The target is a PH domain-containing protein from Micromonospora.

Target sequence: MASTALTADHLHIRFTAGERMWIRREHLTVPLTAVRDATAVTEPLRLARGARSGLAVSGFVKIGTWGVLGGPRQLVSARAGQPGLHLTVDRAVTGYDEILLSDPTAPTVADAIRHATRSRP

Starting minibinder: SEEEKEEKMERFRALVAEAIRLIDNNGDNDDEARRRLQAMLDKYPDEEDVVETLKKMLAALEQ

This is the structural model for those sequences.
């Protein structure tokens, strides 16, 4: 699964080899000024919408980009049976409208992102 | 049968999970990852969903 690291100014997302082959990135750095919302969700797989470029296995895994023919452009690395992060972000800055990542610690990470974004002038 | 469909789907998910694990464990060695994926593909030539998915993975590794 992808890993996250939160600094004072950025969220750093790193992808495994199995994710990189679909997402075509080793990492994504998201400035916190580009984060509009961060929540924890119980079933991140259900939030991927529209046409995809990537892997999808029903009820198990989605990895890649959704919304490639219209709608929100979503970066997705999601697996069944785990909570996930749902980020709404600035498309002009990041290349995506939303980011969906399975993360067993999603409630803690979402809270940390929200605290970091609220403290910014 | 419904039981047969559930077993096939469980096997498909398990094989996809194994394929992802093989790629993750061989991320610095694309040739080894490709060889292991090809061996898995050769093992299940008649399972359409497995074949389709593994071929997509092999193509993605070559990019």
């Amino acid at each position: 699964m992808a890993s996250t690291a939160l600094t004072a100014d950025h969220l750093h997302i790193r992808f495994t080899a199995g994710e990189r082959m679909w997402i075509r990135r080793e990492h994504l750095t998201v400035p916190l000024t580009a984060v509009r919302d961060a929540t924890a969700v119980t079933e991140p797989l259900r939030l991927a919408r529209g046409a995809r470029s990537g892997l999808a296995v029903s009820g198990f895994v989605k990895i890649g980009t959704w919304g490639v023919l219209g709608g929100p452009r979503q970066l997705v690395s999601a697996r069944a049976g785990q909570p996930g992060l749902h980020l709404t972000v600035d498309r002009a800055v990041t290349g995506y409208d939303e980011i969906l990542l399975s993360d067993p610690t999603a409630p803690t990470v979402a809270d940390a992102i929200r605290h970091a974004t609220r403290s910014r002038p | 049968s419904e039981e047969e469909k559930e077993e096939k789907m469980e096997r498909f998910r398990a094989l996809v999970a194994e394929a992802i694990r093989l790629i993750d464990n061989n991320g610095d060695n694309d040739d080894e990852a490709r060889r292991r994926l090809q061996a898995m593909l050769d093992k299940y030539p008649d399972e359409e969903d497995v074949v389709e998915t593994l071929k997509k993975m092999l193509a993605a590794l070559e990019q």

All the structures and binding outcomes below were computed, and none was measured.

## Variant 1: p.Ile20Val

Ile20, in the binder's first helix, only grazed the target's Leu55 and Arg79. As a variant of the starting design, p.Ile20Val was predicted to be a far weaker binder. No reliable complex emerged. Valine is just one carbon smaller, and such light contacts did not explain so large a drop.

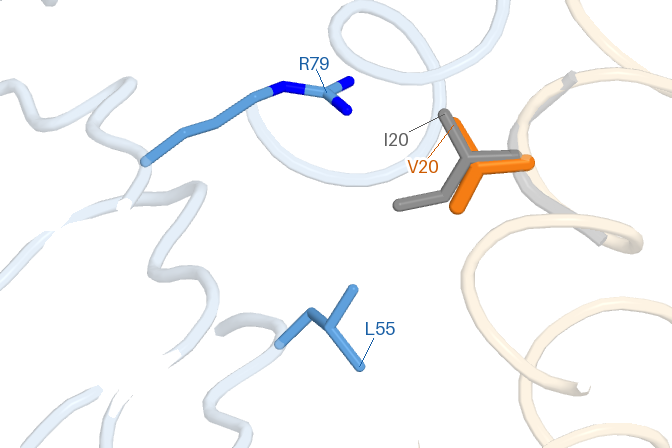
The p.Ile20Val swap near target Leu55 and Arg79, with the old side chain gray, the new one orange and target residues blue. Here and below, any dashes link polar atoms that lie close in one sampled model; a bond that most other predictions lack is treated as absent in the text.

## Variant 2: p.Thr53Asn

Thr53, in the binder's third helix, brushed target Leu55. With p.Thr53Asn, predicted binding went sharply down, and the model found no convincing placement. Asparagine lacks threonine's methyl group and is more polar, so it may have been a poor neighbor for leucine.

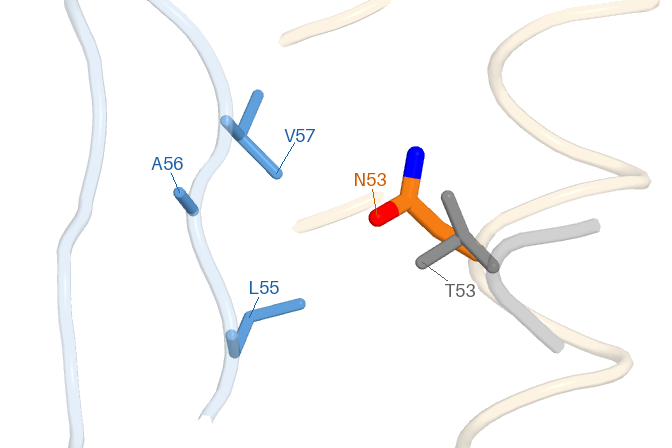
The p.Thr53Asn swap with target Leu55, Ala56 and Val57.

## Variant 3: p.Val16Ile

Val16, in the first helix, rested against target Val57 and Phe60. For this binder, p.Val16Ile helped predicted binding, and the variant became the parent. Isoleucine kept the same partners, so its extra carbon probably filled the space against this hydrophobic patch a little better.

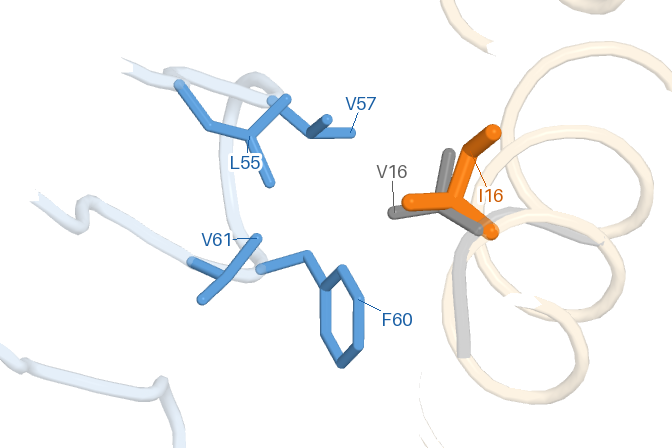
The p.Val16Ile swap with target Leu55, Val57, Phe60 and Val61.

## Variant 4: p.Asp24Glu

The binder's Asp24, in the first helix, hydrogen-bonded to target Thr16 and the backbone of target Gly18. The way I see it, p.Asp24Glu was a large loss for modelled binding.

Glutamate kept the bond to Thr16, packed against that residue and gained a salt bridge with target Arg79. However, the backbone bond disappeared, as did the packing of binder Ile23 on Gly18. The longer side chain likely overshot a close fit, and the new charge pair did not compensate.

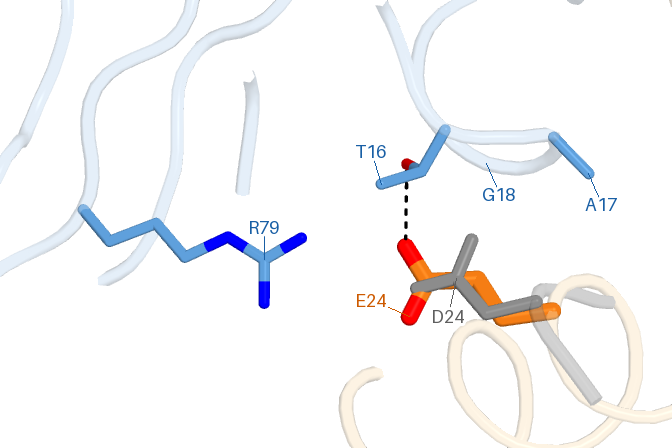
The p.Asp24Glu swap with target Thr16, Ala17, Gly18 and Arg79.

## Variant 5: p.Ile23Asn

Ile23, in the first helix, lay against Ala17, Gly18 and Met21 of a target helix. Compared with the parent, p.Ile23Asn was expected to bind much more weakly. It gave no dependable pose, probably because this largely nonpolar surface offered an amide little in return for shedding its water.

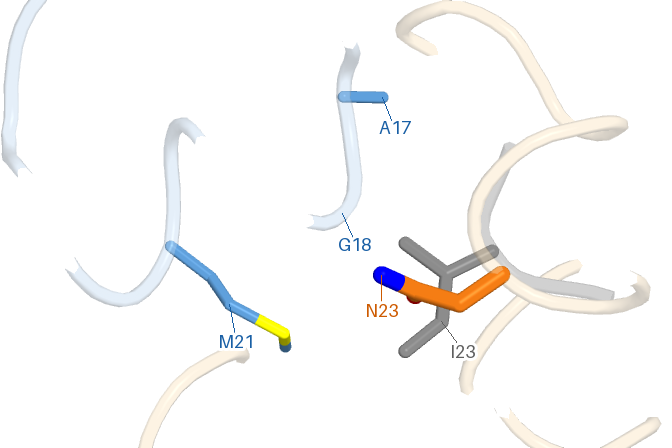
The p.Ile23Asn swap with target Ala17, Gly18 and Met21.

## Variant 6: p.Arg13Lys

Arg13, in the first helix, hydrogen-bonded to the backbone of target Ser58 and packed against target Gly59 and Phe60. With p.Arg13Lys, the direction of predicted binding was downward.

Lysine retained only Phe60, and binder Ile16 lost touch with target Val57. Positive charge alone was apparently not enough, perhaps because lysine lacks arginine's broad, flat end.

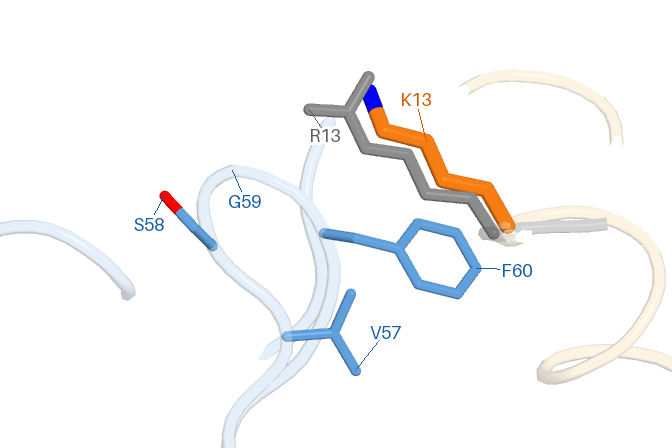
The p.Arg13Lys swap with target Val57, Ser58, Gly59 and Phe60.

## Variant 7: p.Ile20Val

This swap came up again, now in the parent carrying Ile16, where Ile20 lightly touched target Leu55, Phe60, Val61 and Arg79. Here p.Ile20Val severely hindered predicted binding, and again no credible complex formed. The repeat suggested that isoleucine's full length mattered more than its faint contacts implied.

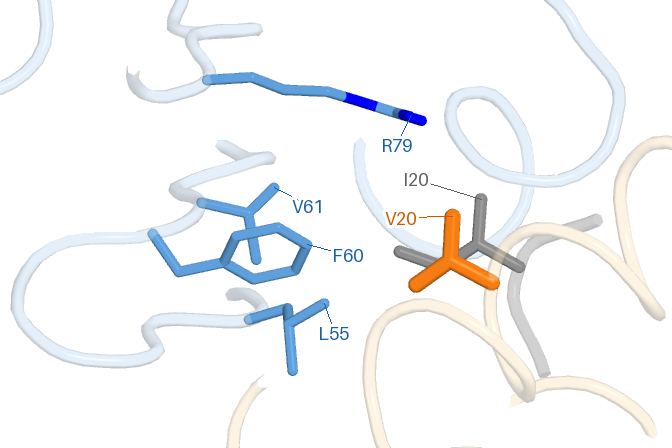
The p.Ile20Val swap with target Leu55, Phe60, Val61 and Arg79.

## Variant 8: p.Lys56Leu

The binder's Lys56, in the third helix, sat close to target Arg52, another positive charge. I read p.Lys56Leu as a major loss for computed binding. The variant could not be placed with confidence. Removing a possible repulsion should have been favorable, so the contacts left this result unexplained.

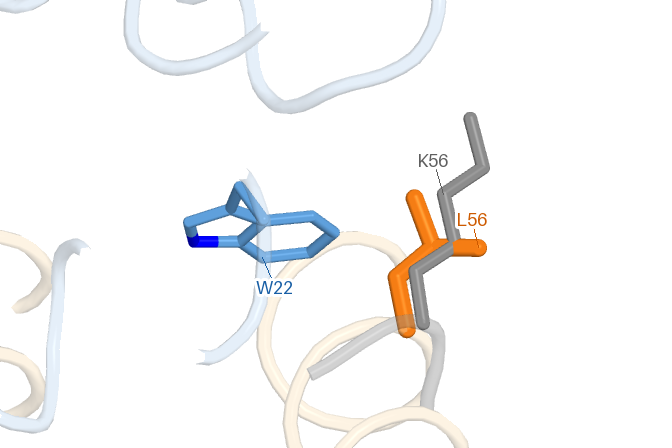
The p.Lys56Leu swap with target Trp22.

## Variant 9: p.Arg13Val

The parent's Arg13 reached the target's Ser58 backbone, Gly59 and Phe60. The p.Arg13Val variant was modelled as a far weaker binder.

Valine touched only Phe60, and binder Ile16 again came away from target Val57. A short, branched side chain probably covered too little of this stretch, and valine is also less comfortable in a helix.

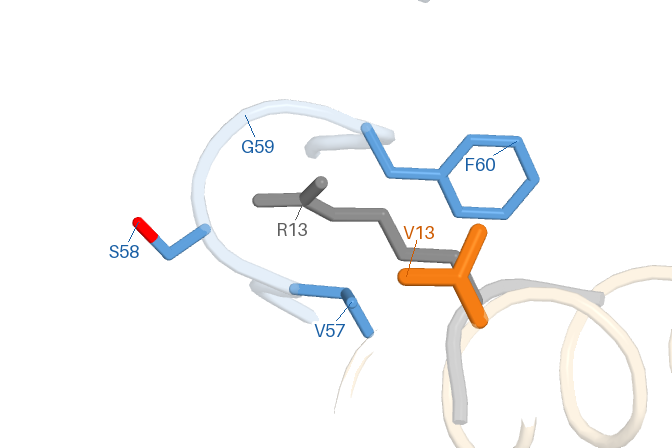
The p.Arg13Val swap with target Val57, Ser58, Gly59 and Phe60.

## Variant 10: p.Gly27Ile

Gly27, in the loop after the binder's first helix, skimmed target Ala17 and Arg20. Predicted binding fell steeply with p.Gly27Ile, and no trustworthy pose remained. Isoleucine may have crowded the target, or the loop may have needed backbone angles that come easily only to glycine.

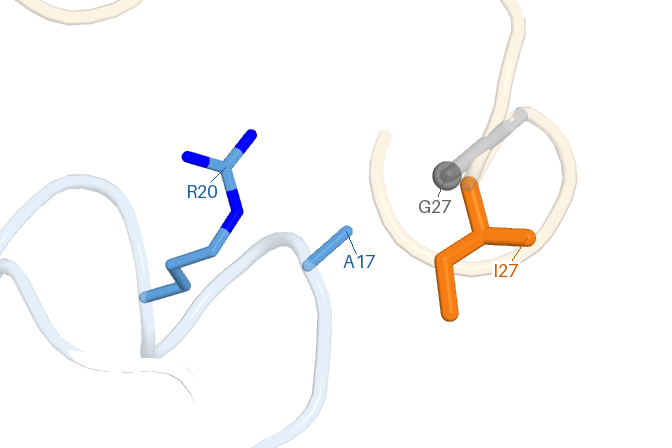
The p.Gly27Ile swap with target Ala17 and Arg20.

## Variant 11: p.Ile23Val

Binder Ile23 still covered target Ala17, Gly18 and Met21. In the model, p.Ile23Val helped binding, and it was carried forward alongside Ile16.

Valine touched the same residues, so the contacts did not show why. Given the asparagine result, I would infer that this site preferred a nonpolar side chain, and that the smaller one sat more easily against the target helix.

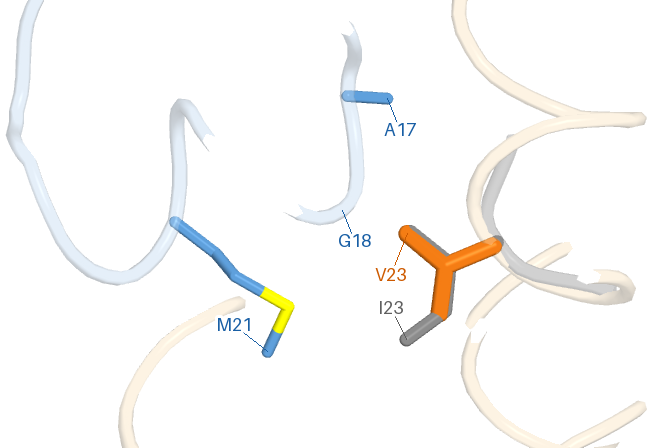
The p.Ile23Val swap with target Ala17, Gly18 and Met21.

## Variant 12: p.Arg13His

In the new parent, Arg13 kept its bond to the target's Ser58 backbone and its packing on Gly59 and Phe60. To my eye, p.Arg13His was about a non-event for predicted binding, and the parent kept arginine.

Histidine contacted only Phe60. Elsewhere, binder Ile20 gained packing on target Val61, while binder Ala60 lost its packing on target Met21. The Ser58 bond was evidently dispensable here, perhaps because a flat ring suited Phe60 or the new Ile20 contact made up the difference.

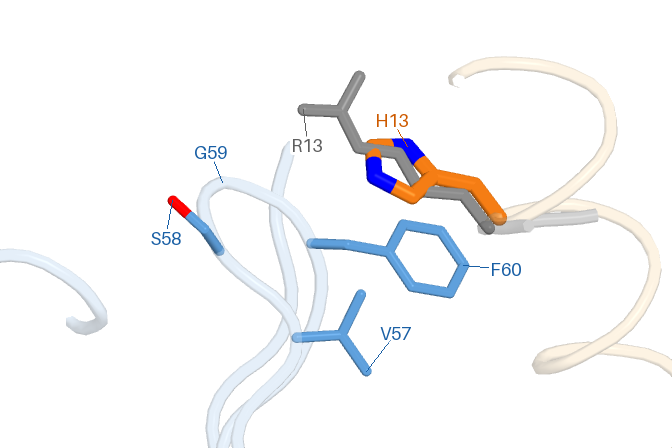
The p.Arg13His swap with target Val57, Ser58, Gly59 and Phe60.

## Variant 13: p.Phe12Trp

Phe12, in the first helix, leaned on Val57 in a target strand. The p.Phe12Trp variant was predicted to be a stronger binder and took over as parent. Tryptophan had the same partner, and its larger ring system plausibly buried more of that valine.

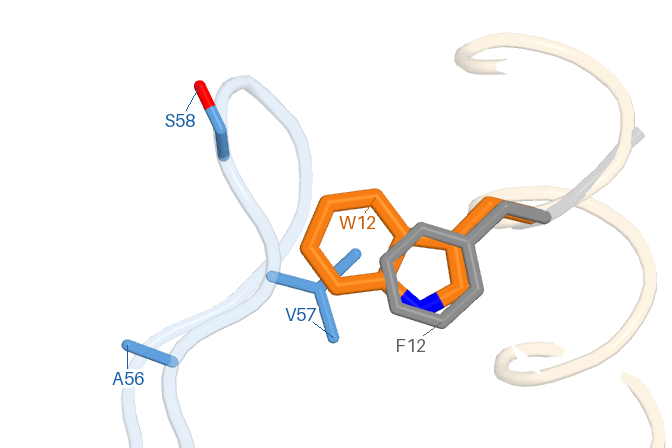
The p.Phe12Trp swap with target Ala56, Val57 and Ser58.

## Variant 14: p.Arg13Ala

Now next to Trp12, binder Arg13 still engaged target Ser58, Gly59 and Phe60. With p.Arg13Ala, computed binding headed a long way down.

Alanine touched only Phe60. Binder Ile16 picked up target Leu55, but binder Ala17 and Ile20 both lost Phe60, and binder Gly27 lost a backbone hydrogen bond to target Arg20. Such scattered changes suggested that the helix shifted without a sizable side chain at position 13.

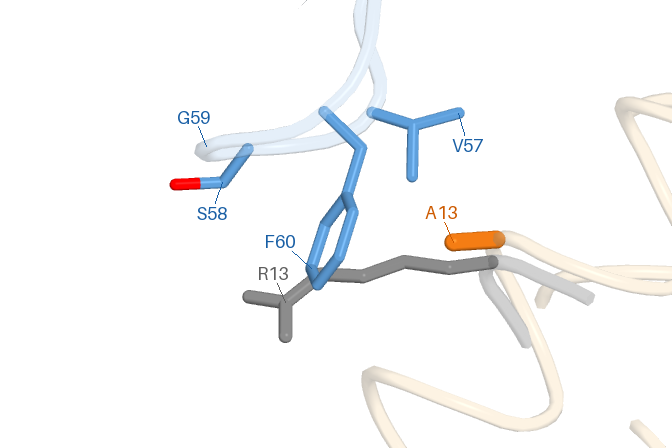
The p.Arg13Ala swap with target Val57, Ser58, Gly59 and Phe60.

## Variant 15: p.Ile20Asp

In this parent, Ile20 packed against target Phe60. The p.Ile20Asp swap greatly hindered modelled binding and left no convincing complex. Burying a carboxylate among hydrophobic residues was probably too costly, even with target Arg79 nearby.

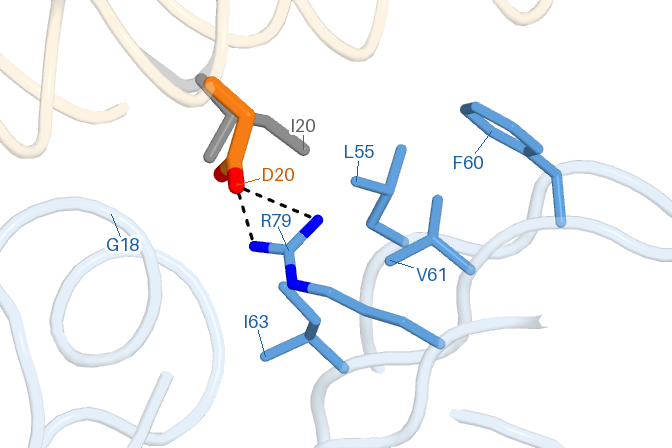
The p.Ile20Asp swap with target Gly18, Leu55, Phe60, Val61, Ile63 and Arg79.

## Variant 16: p.Arg13Asp

The parent's Arg13 lay along target Gly59 and Phe60 and bonded to the Ser58 backbone. As I see it, p.Arg13Asp was a heavy loss for predicted binding, with no reliable pose. Short and negatively charged, aspartate likely offered neither arginine's reach nor a good surface for Phe60.

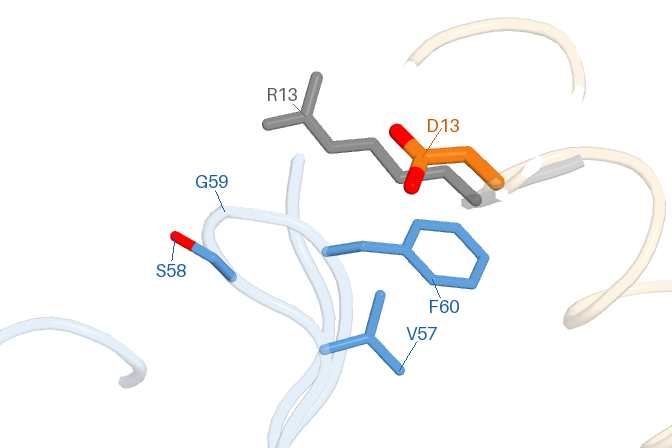
The p.Arg13Asp swap with target Val57, Ser58, Gly59 and Phe60.

## The resulting design

The best design was variant 13, which combined p.Val16Ile, p.Ile23Val and p.Phe12Trp. Its predicted binding was far better than that of the starting design, and its interface was modelled with confidence.

Final sequence: SEEEKEEKMERWRALIAEAIRLVDNNGDNDDEARRRLQAMLDKYPDEEDVVETLKKMLAALEQ

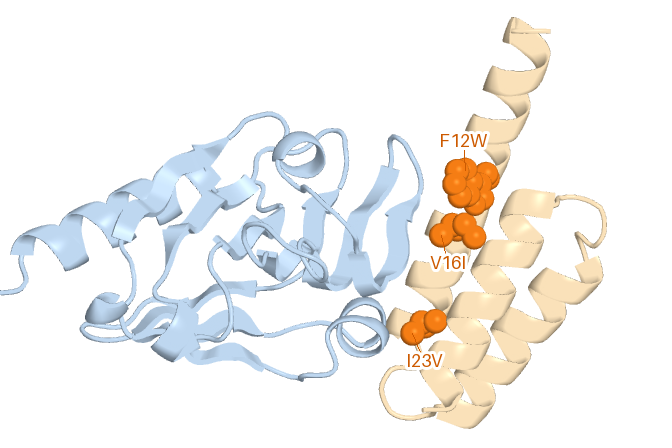
The whole final complex, with the target pale blue, the binder pale orange and the side chains that differ from the start as orange spheres.

## What this target wants

The predictions favored generous hydrophobic side chains against the target's Val57 and Phe60: tryptophan at binder position 12 and isoleucine at 16 and 20. Position 20 tolerated neither shortening to valine nor the charge of aspartate. Position 13 did best with a flat-ended side chain, arginine or histidine, while lysine was worse and valine, alanine and aspartate were far worse.

Against the target helix, the predictions favored compact residues. That meant nonpolar valine at binder position 23, aspartate rather than glutamate at 24 to bond with target Thr16 and Gly18, and glycine rather than isoleucine at 27.

In the binder's third helix, Met57, Ala60 and Leu61 covered the target's Met21 and Trp22, and Ala60 made a backbone hydrogen bond with target Arg24, though none of these was varied. Thr53 and Lys56 were better kept than swapped for asparagine and leucine, respectively. Overall, the predictions favored modest size adjustments at existing hydrophobic contacts, and argued against putting polar groups there or assuming that a lightly touching residue was free to change.